# Nanobody substitutions at the strand and helix site of an anti-sigma factor antagonist

A tryptophan near the N-terminus marks the site examined here on an anti-sigma factor antagonist from Actinoplanes. It lies in a β-strand that forms the binding surface together with a neighboring helix. The binder is a nanobody (VHH) of 126 residues. All structures are models, and every statement about binding is a prediction computed from them rather than a measurement.

Target sequence: MTTAPQWSAHVTEEGDTNTVALTGELDLLVADELTQLLITRLDRPGTVRVIADLTAVTFLDSAALGSLIVAYRHAQETGERFTLANPTRPVRRILDISGVYDILTDAA

Starting nanobody: QVQLVESGGGPVEAGGSLRLSCAASGRTSVILQMAWFRQAPGKEREFLSVLYLSSGRTSIADSVKGRFTMSRDPAKITVYLQMNGLKPEDTAVYYCAATDWLYGYNGYTTEDFDDWGQGTQVTVSS

A model of the two together, with the target as the first chain:
Amino acid sequence: MTTAPQWSAHVTEEGDTNTVALTGELDLLVADELTQLLITRLDRPGTVRVIADLTAVTFLDSAALGSLIVAYRHAQETGERFTLANPTRPVRRILDISGVYDILTDAA
Amino acid sequence: QVQLVESGGGPVEAGGSLRLSCAASGRTSVILQMAWFRQAPGKEREFLSVLYLSSGRTSIADSVKGRFTMSRDPAKITVYLQMNGLKPEDTAVYYCAATDWLYGYNGYTTEDFDDWGQGTQVTVSS
Repeated sequence: MTTAPQWSAHVTEEGDTNTVALTGELDLLVADELTQLLITRLDRPGTVRVIADLTAVTFLDSAALGSLIVAYRHAQETGERFTLANPTRPVRRILDISGVYDILTDAA
Repeated sequence: QVQLVESGGGPVEAGGSLRLSCAASGRTSVILQMAWFRQAPGKEREFLSVLYLSSGRTSIADSVKGRFTMSRDPAKITVYLQMNGLKPEDTAVYYCAATDWLYGYNGYTTEDFDDWGQGTQVTVSS
């Protein structure tokens, strides 16, 4: 790594669950690649659930939130589950303000 | 464990073309990026191109832009490097690399990739 990237992603696959660990700042510049990454994980044969792990996400704007919502809708259409895990305080606030925290985290 | 096998290298005359292939096997489901590097005698490995497997997007190093193109086989985890207008300075061992990480920048180094092929020799004669 020559310089610290704006964002990164790492995929682990355990059984029927794919976890996508996201790091950094998620905004308009990354939204398309983020969408394709999540859709590809959801479309992998044998996948039942994809988790976007937000532990290391420091910033989330409306374009990147749109990517998460697209992944959520895709999962609903294909009978899979897509959830977010471990949002940081700033990211949680964005999810709350946007009214999507409960549906994206499966809060009961 | 991911195994990478390059093929398609060999001798070629200046101005010629070659197409390199890299086939991935093993735990390929988590691969997010595949890349081509090369190493000329006495030099460090030089980044040439990366392909993002989820989107199909590619990025090409400025030194070879316009002459080299990276692509993939949509049916399997195989990537290609089409090399046109070859020059003697393109003589090198060409390596395929893969990672289960996605990085949001275009300046890759060898440390960004986890799995490597054995390399294939390209020799461009004048």

Numbering is sequential along each chain and follows no antibody scheme. In the starting model, the binder's CDR3 pairs backbone to backbone with target W7, A9 and V11. CDR2 faces the helix at target E33, Q36 and L37, while CDR1 touches both strand and helix. Each mutant is made from the best design so far and compared with it.

## 1. Mutant Y52F

Binding to the target after Y52F is predicted to improve. The substitution removes a hydroxyl from a CDR2 ring that rests against target E33 both before and after. The contacts do not explain the gain, although they suggest that the hydroxyl is dispensable. F52 is carried forward.

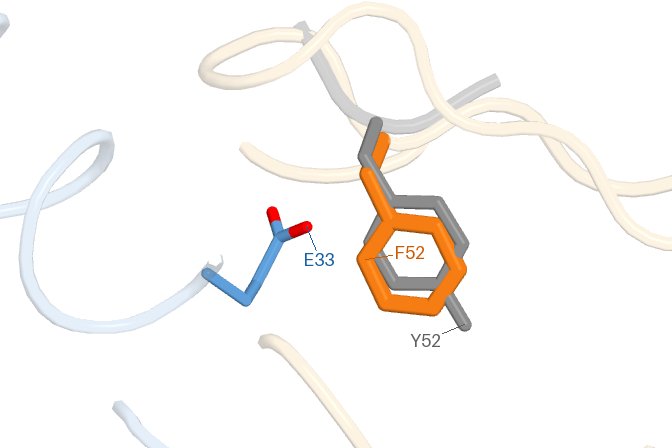
Y52F beside target E33, with the old side chain in gray, the new one in orange and target residues in blue. Only one of the repeated predictions is pictured each time, with dashes for its possible hydrogen bonds; the description keeps to bonds found in a majority of the models.

## 2. Mutant V30A

Here the modeled substitution is V30A, and it appears to impair binding severely. In CDR1, valine lies against target V11 and E13, whereas alanine only grazes V11 and R41. Binder Y103 gains contact with target S8, but the branched valine probably covers the strand in a way that a methyl group cannot. V30 stays.

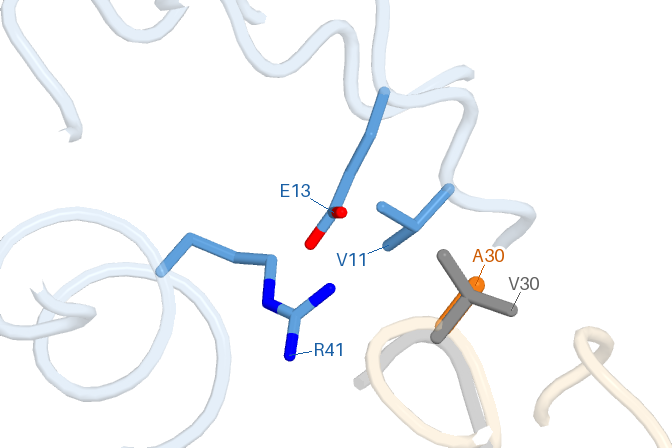
V30A with target V11, E13 and R41.

## 3. Mutant W101L

Owing to W101L, the complex is predicted to weaken greatly. The CDR3 tryptophan spans target S8 and H10, while leucine reaches only H10. Binder Y103 also settles against target P5. Leucine may fare poorly because it covers less of these polar residues and has no side-chain hydrogen bond to offer in return. It is not kept.

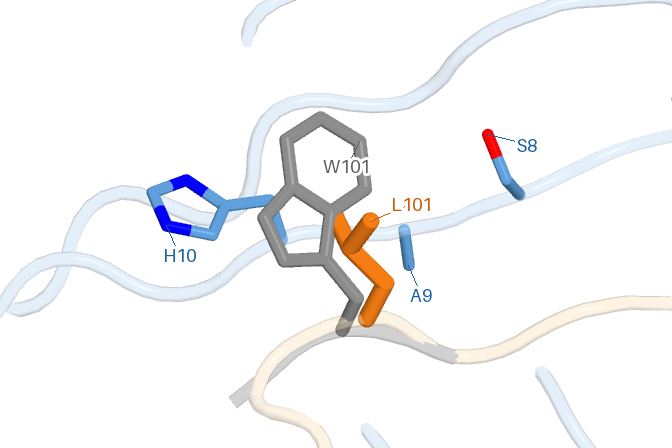
W101L with target S8, A9 and H10.

## 4. Mutant L32F

The predicted effect of L32F on binding is strongly unfavorable. This CDR1 leucine bridges target V11 on the strand and L37 on the helix. With phenylalanine, the binder cannot be placed reliably on the target, so no new contacts can be described. A rigid ring may fit poorly in this hydrophobic gap, and L32 is retained.

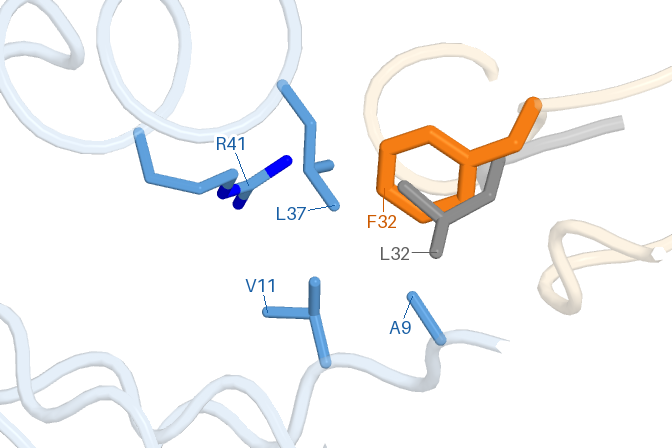
L32F with target A9, V11, L37 and R41.

## 5. Mutant L32P, Y103I, Y105T, G107I

With L32P, Y103I, Y105T and G107I installed, the nanobody is expected to be a far inferior binder. Proline replaces the CDR1 leucine that touches target V11 and L37. In CDR3, Y105 had rested on target P5, Y103 had made only glancing contacts, and G107 had no consistent partner. The mutant has no dependable pose and is discarded, with no single substitution identifiable as the cause.

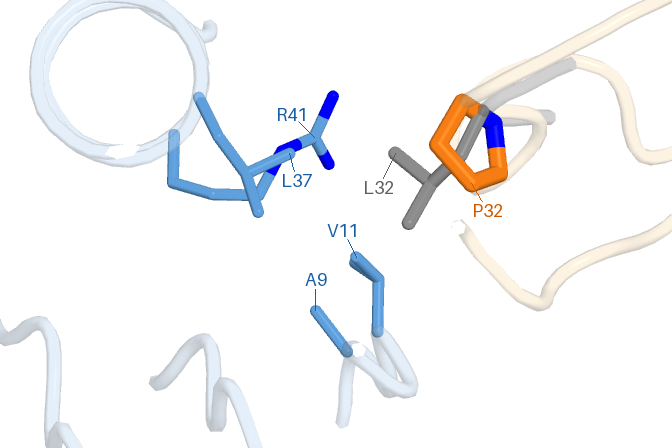
L32P with target A9, V11, L37 and R41.

## 6. Mutant S54E

Given S54E, predicted binding drops sharply. The CDR2 serine sits against target Q36 and L37. Glutamate keeps L37, reaches T40 and forms a salt bridge with R41, but its binder neighbors lose their hold: F52 leaves target E33, and S55 loses both its hydrogen bond to E33 and its contact with Q36. The longer side chain seems to unsettle CDR2 at a cost the salt bridge cannot repay. S54 stays.

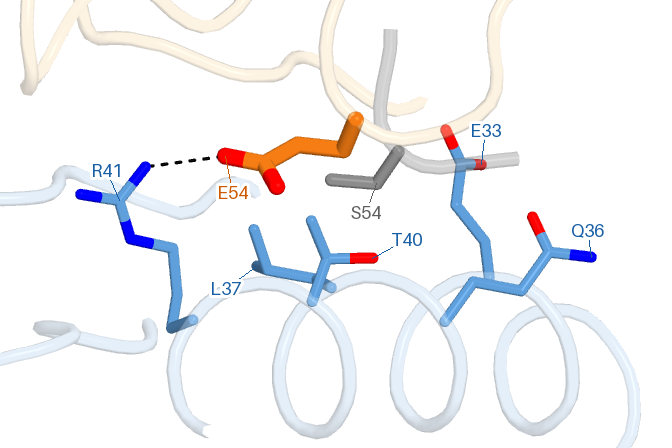
S54E with target E33, Q36, L37, T40 and R41.

## 7. Mutant Y103S

Binding to the target after Y103S is predicted to be reduced. Both tyrosine and serine at this CDR3 position merely brush target P5, W7 and S8, so the contacts offer no explanation. The ring might help shape the loop. Y103 is retained.

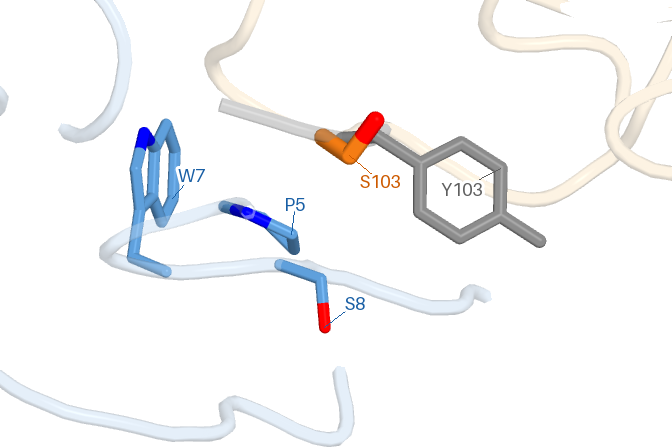
Y103S with target P5, W7 and S8.

## 8. Mutant D100S, W101T, G104D, Y105V

This model combines D100S, W101T, G104D and Y105V in CDR3, and together they appear to enhance binding. S100 keeps the backbone pairing with target V11 and makes a backbone hydrogen bond to H10, which aspartate had both bonded to and lain against. T101 exchanges tryptophan's packing on target S8 and H10 for a hydrogen bond to H10. D104 rests against target W7, giving up the backbone bond that glycine made there.

V105 keeps the contact with target P5 and adds M1. Binder Y103 and D112 also meet M1, and binder T109 hydrogen-bonds to its backbone. The gain may come from the rearranged bonding at H10, the engagement of the N-terminus, or both. No substitution can be credited alone, and all four are carried forward.

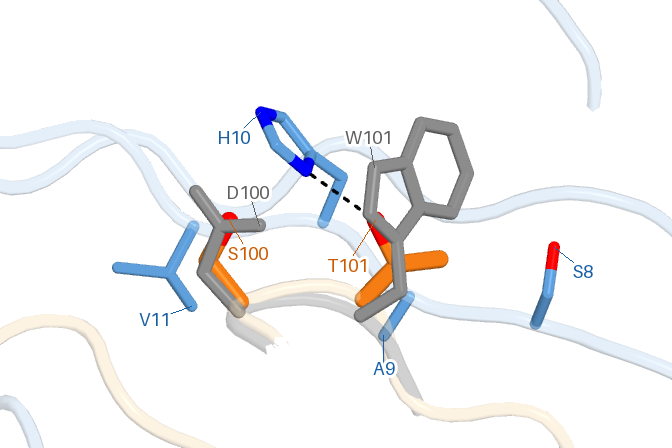
D100S and W101T with target S8, A9, H10 and V11.

## 9. Mutant S100V

Owing to S100V, the modeled complex weakens. Serine's hydrogen bonds to target H10 and V11 give way to faint contacts with A9, H10 and V11. Binder T101 loses its bond to H10, and T109 and D112 lose contacts with target M1, while V30 and L32 gain contacts with target E13 and H10, respectively. Since serine and aspartate both support the strand pairing, a branched nonpolar side chain may be what disturbs it. S100 stays.

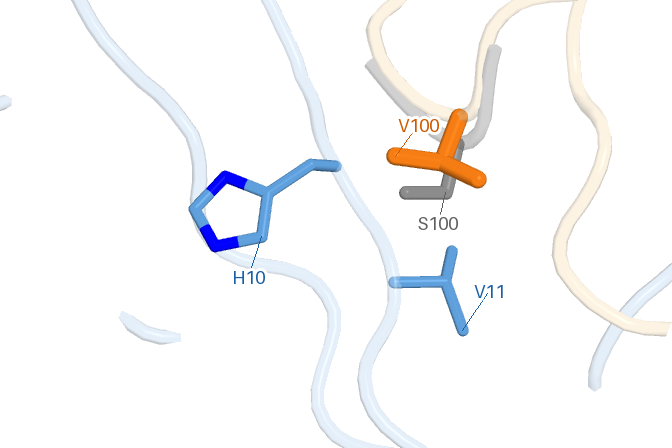
S100V with target H10 and V11.

## 10. Mutant L32K, S54T, L102Y, T109V

For L32K, S54T, L102Y and T109V together, the computed effect on binding is highly unfavorable. No reliable pose emerges. Lysine brings charge to the position between target V11 and L37, threonine adds a branch beside Q36, tyrosine enlarges the CDR3 residue touching W7 and E33, and valine removes a hydroxyl near M1. Any of these could contribute, and none is kept.

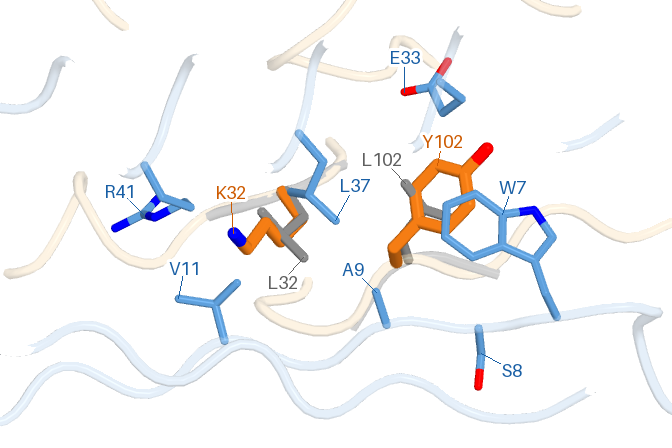
L102Y and L32K, laid onto the earlier design's pose, with target W7, V11, E33 and L37 among the residues drawn.

## 11. Mutant S29I, S54G, S100P, L102M

With S29I, S54G, S100P and L102M installed, the nanobody is predicted to be a much poorer binder. Its position on the target becomes uncertain. Isoleucine cannot reproduce the side-chain hydrogen bond from CDR1 S29 to target E13, and proline removes a backbone NH where CDR3 pairs with V11. The other substitutions alter residues that touch target Q36, L37, W7 and E33. Their effects cannot be separated, and the mutant is set aside.

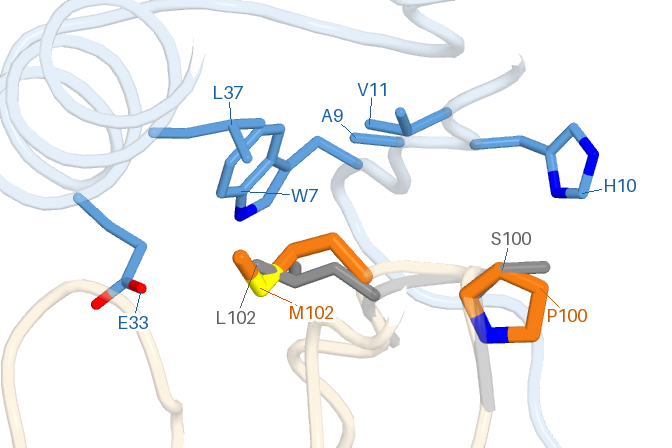
L102M and S100P, laid onto the earlier design's pose, with target W7, A9, H10, V11, E33 and L37.

## 12. Mutant S55Y

Given S55Y, computed binding drops. The CDR2 serine hydrogen-bonds to target E33 and touches Q36, whereas tyrosine lies against both without that bond. Binder F52 and L102 lose E33, and S54 loses Q36. New contacts with target A9, T12 and T40 evidently do not compensate, which suggests that a compact hydrogen-bond donor suits this position. S55 stays.

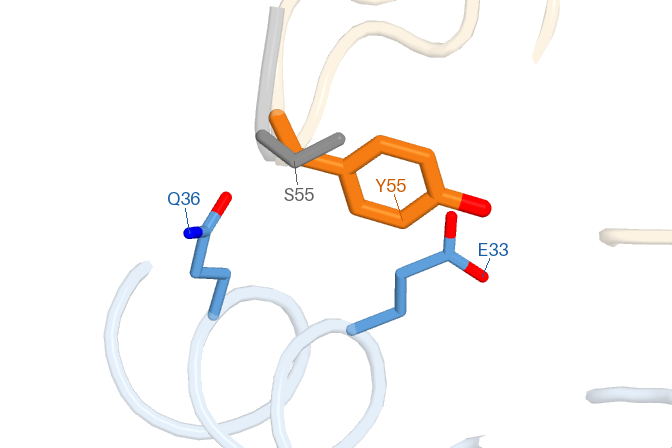
S55Y with target E33 and Q36.

## 13. Mutant S55R

Binding to the target after S55R is predicted to be greatly reduced. Arginine might seem suited to target D32 and E33, yet it only lies against them and Q36, forming no salt bridge and losing serine's hydrogen bond. Binder F52 again leaves E33, while D104 loses target W7 and T109 loses its bond to M1. As with tyrosine, bulk probably outweighs any chemical advantage. Serine is retained.

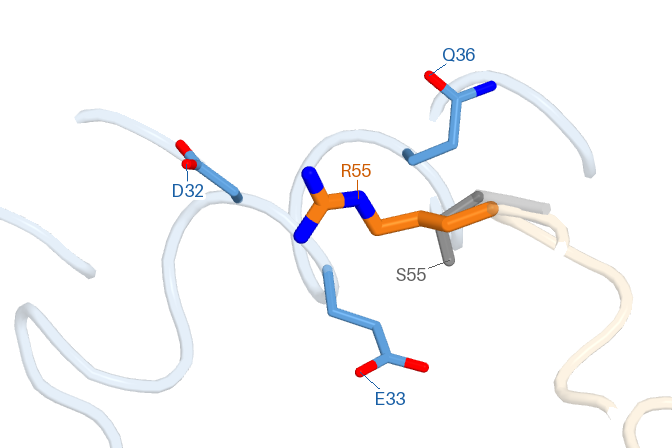
S55R with target D32, E33 and Q36.

## 14. Mutant V30S, S100D, T101W, L102E

The model here carries V30S, S100D, T101W and L102E, which appear to impair binding heavily. It yields no trustworthy pose. D100 and W101 were compatible with the site in the starting design, so suspicion leans toward serine replacing the valine on target V11, or glutamate replacing the leucine beside the acidic E33. Neither is isolated, and the mutant is discarded.

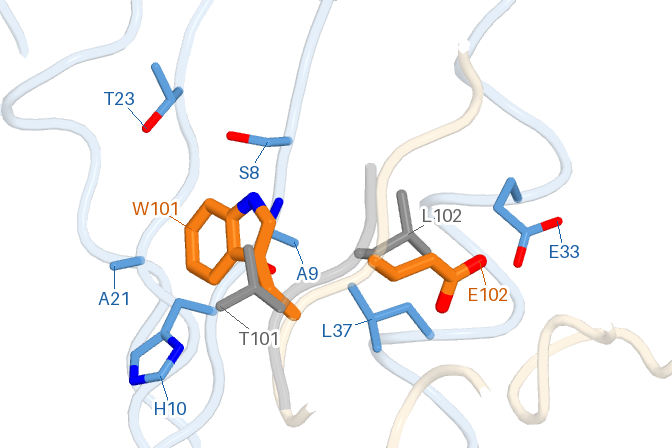
T101W and L102E, laid onto the earlier design's pose, with target S8, H10, E33 and L37 among the residues drawn.

## 15. Mutant V30D, S100D, T101W, L102E

Owing to V30D, S100D, T101W and L102E, the complex is expected to weaken greatly. This mutant differs from the previous one only at binder position 30, and it also lacks a settled pose. Aspartate would put negative charge against the hydrophobic target V11 and near E13, but the shared CDR3 substitutions could account for both results. None is carried forward.

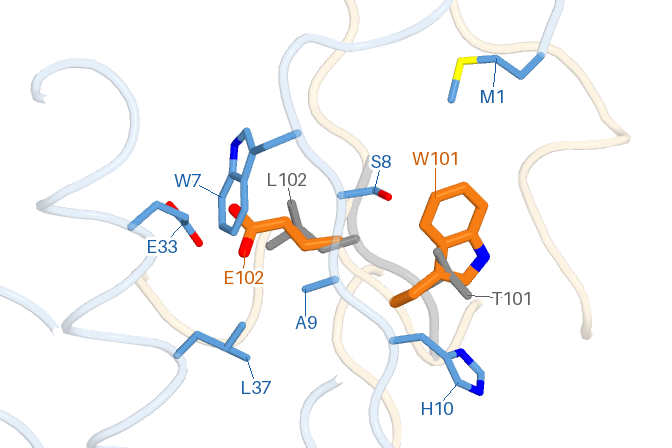
T101W and L102E, laid onto the earlier design's pose, with target W7, A9, H10 and E33 among the residues drawn.

## 16. Mutant V30R, S55K, V105Y, D112Y

The predicted effect of V30R, S55K, V105Y and D112Y is strongly unfavorable. Long cationic side chains replace the valine on target V11 and the serine bonded to E33, while tyrosines replace CDR3 residues that touch M1. The model cannot place this binder with confidence. The result agrees with the single substitutions at positions 30 and 55, without establishing a cause. The best design so far is unchanged.

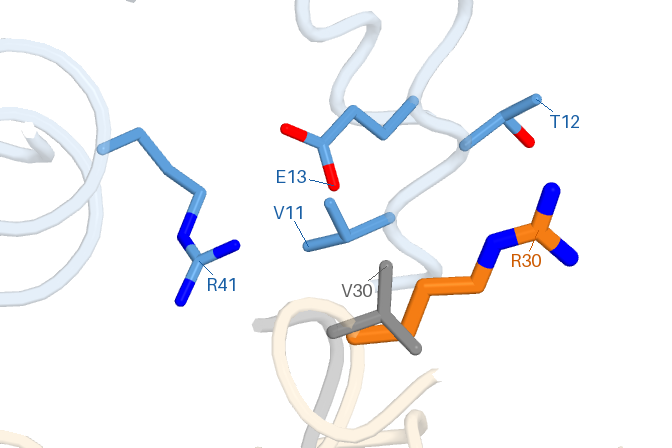
V30R with target V11, T12, E13 and R41.

## 17. Mutant S54F

With S54F installed, the nanobody is predicted to be a far inferior binder. Phenylalanine extends serine's contact with target Q36 and L37 to include E33 and T40. However, binder F52 and L102 lose E33, S55 loses Q36, and D104 comes close to the like-charged E33. As with glutamate, a larger residue seems to gain contacts at its neighbors' expense. S54 stays.

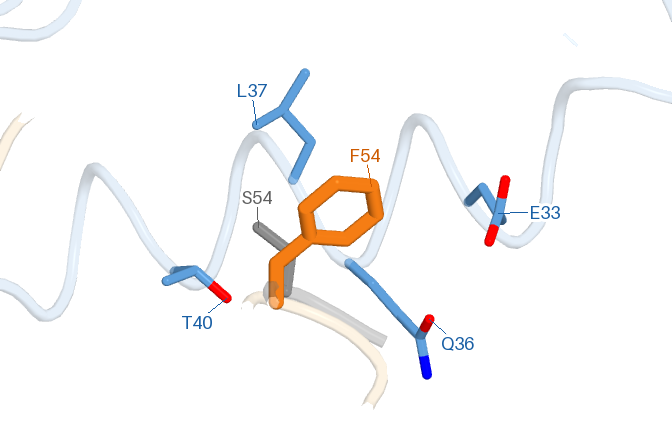
S54F with target E33, Q36, L37 and T40.

## Final design and preferences of the site

The best design overall is mutant 8, which carries Y52F, D100S, W101T, G104D and Y105V. It is predicted to bind far better than the starting nanobody, and its modeled interface is of moderate confidence.

Final nanobody: QVQLVESGGGPVEAGGSLRLSCAASGRTSVILQMAWFRQAPGKEREFLSVLFLSSGRTSIADSVKGRFTMSRDPAKITVYLQMNGLKPEDTAVYYCAATSTLYDVNGYTTEDFDDWGQGTQVTVSS

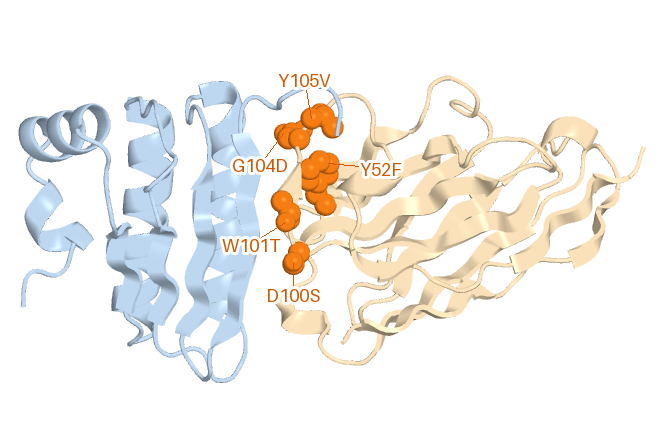
The final complex, with the target in pale blue, the binder in pale orange and side chains that differ from the start as orange spheres.

Along the target strand, the predictions favor backbone pairing of binder positions 100 and 102 with V11 and A9, with small polar residues at 100 and 101 hydrogen-bonding to H10. Binder V30 and L32 supply aliphatic cover for target V11 and L37, and L102 lies against W7 and E33. Binder R27 and S29 add hydrogen bonds to target E13. Binder Y103, V105, T109 and D112 gather around target M1, although the value of those contacts is not isolated.

On the helix, the predictions favor a close fit around target E33 and Q36: phenylalanine at binder position 52 and serines at 54 and 55, alongside the untested salt bridge from binder R57 to E33.

They disfavor bulky residues at binder positions 54 and 55, even with a complementary charge, as well as alanine at 30, phenylalanine at 32, valine at 100, leucine at 101 and serine at 103. On this target, the models favor side chains that fit without displacing their neighbors over larger ones that reach more of the surface.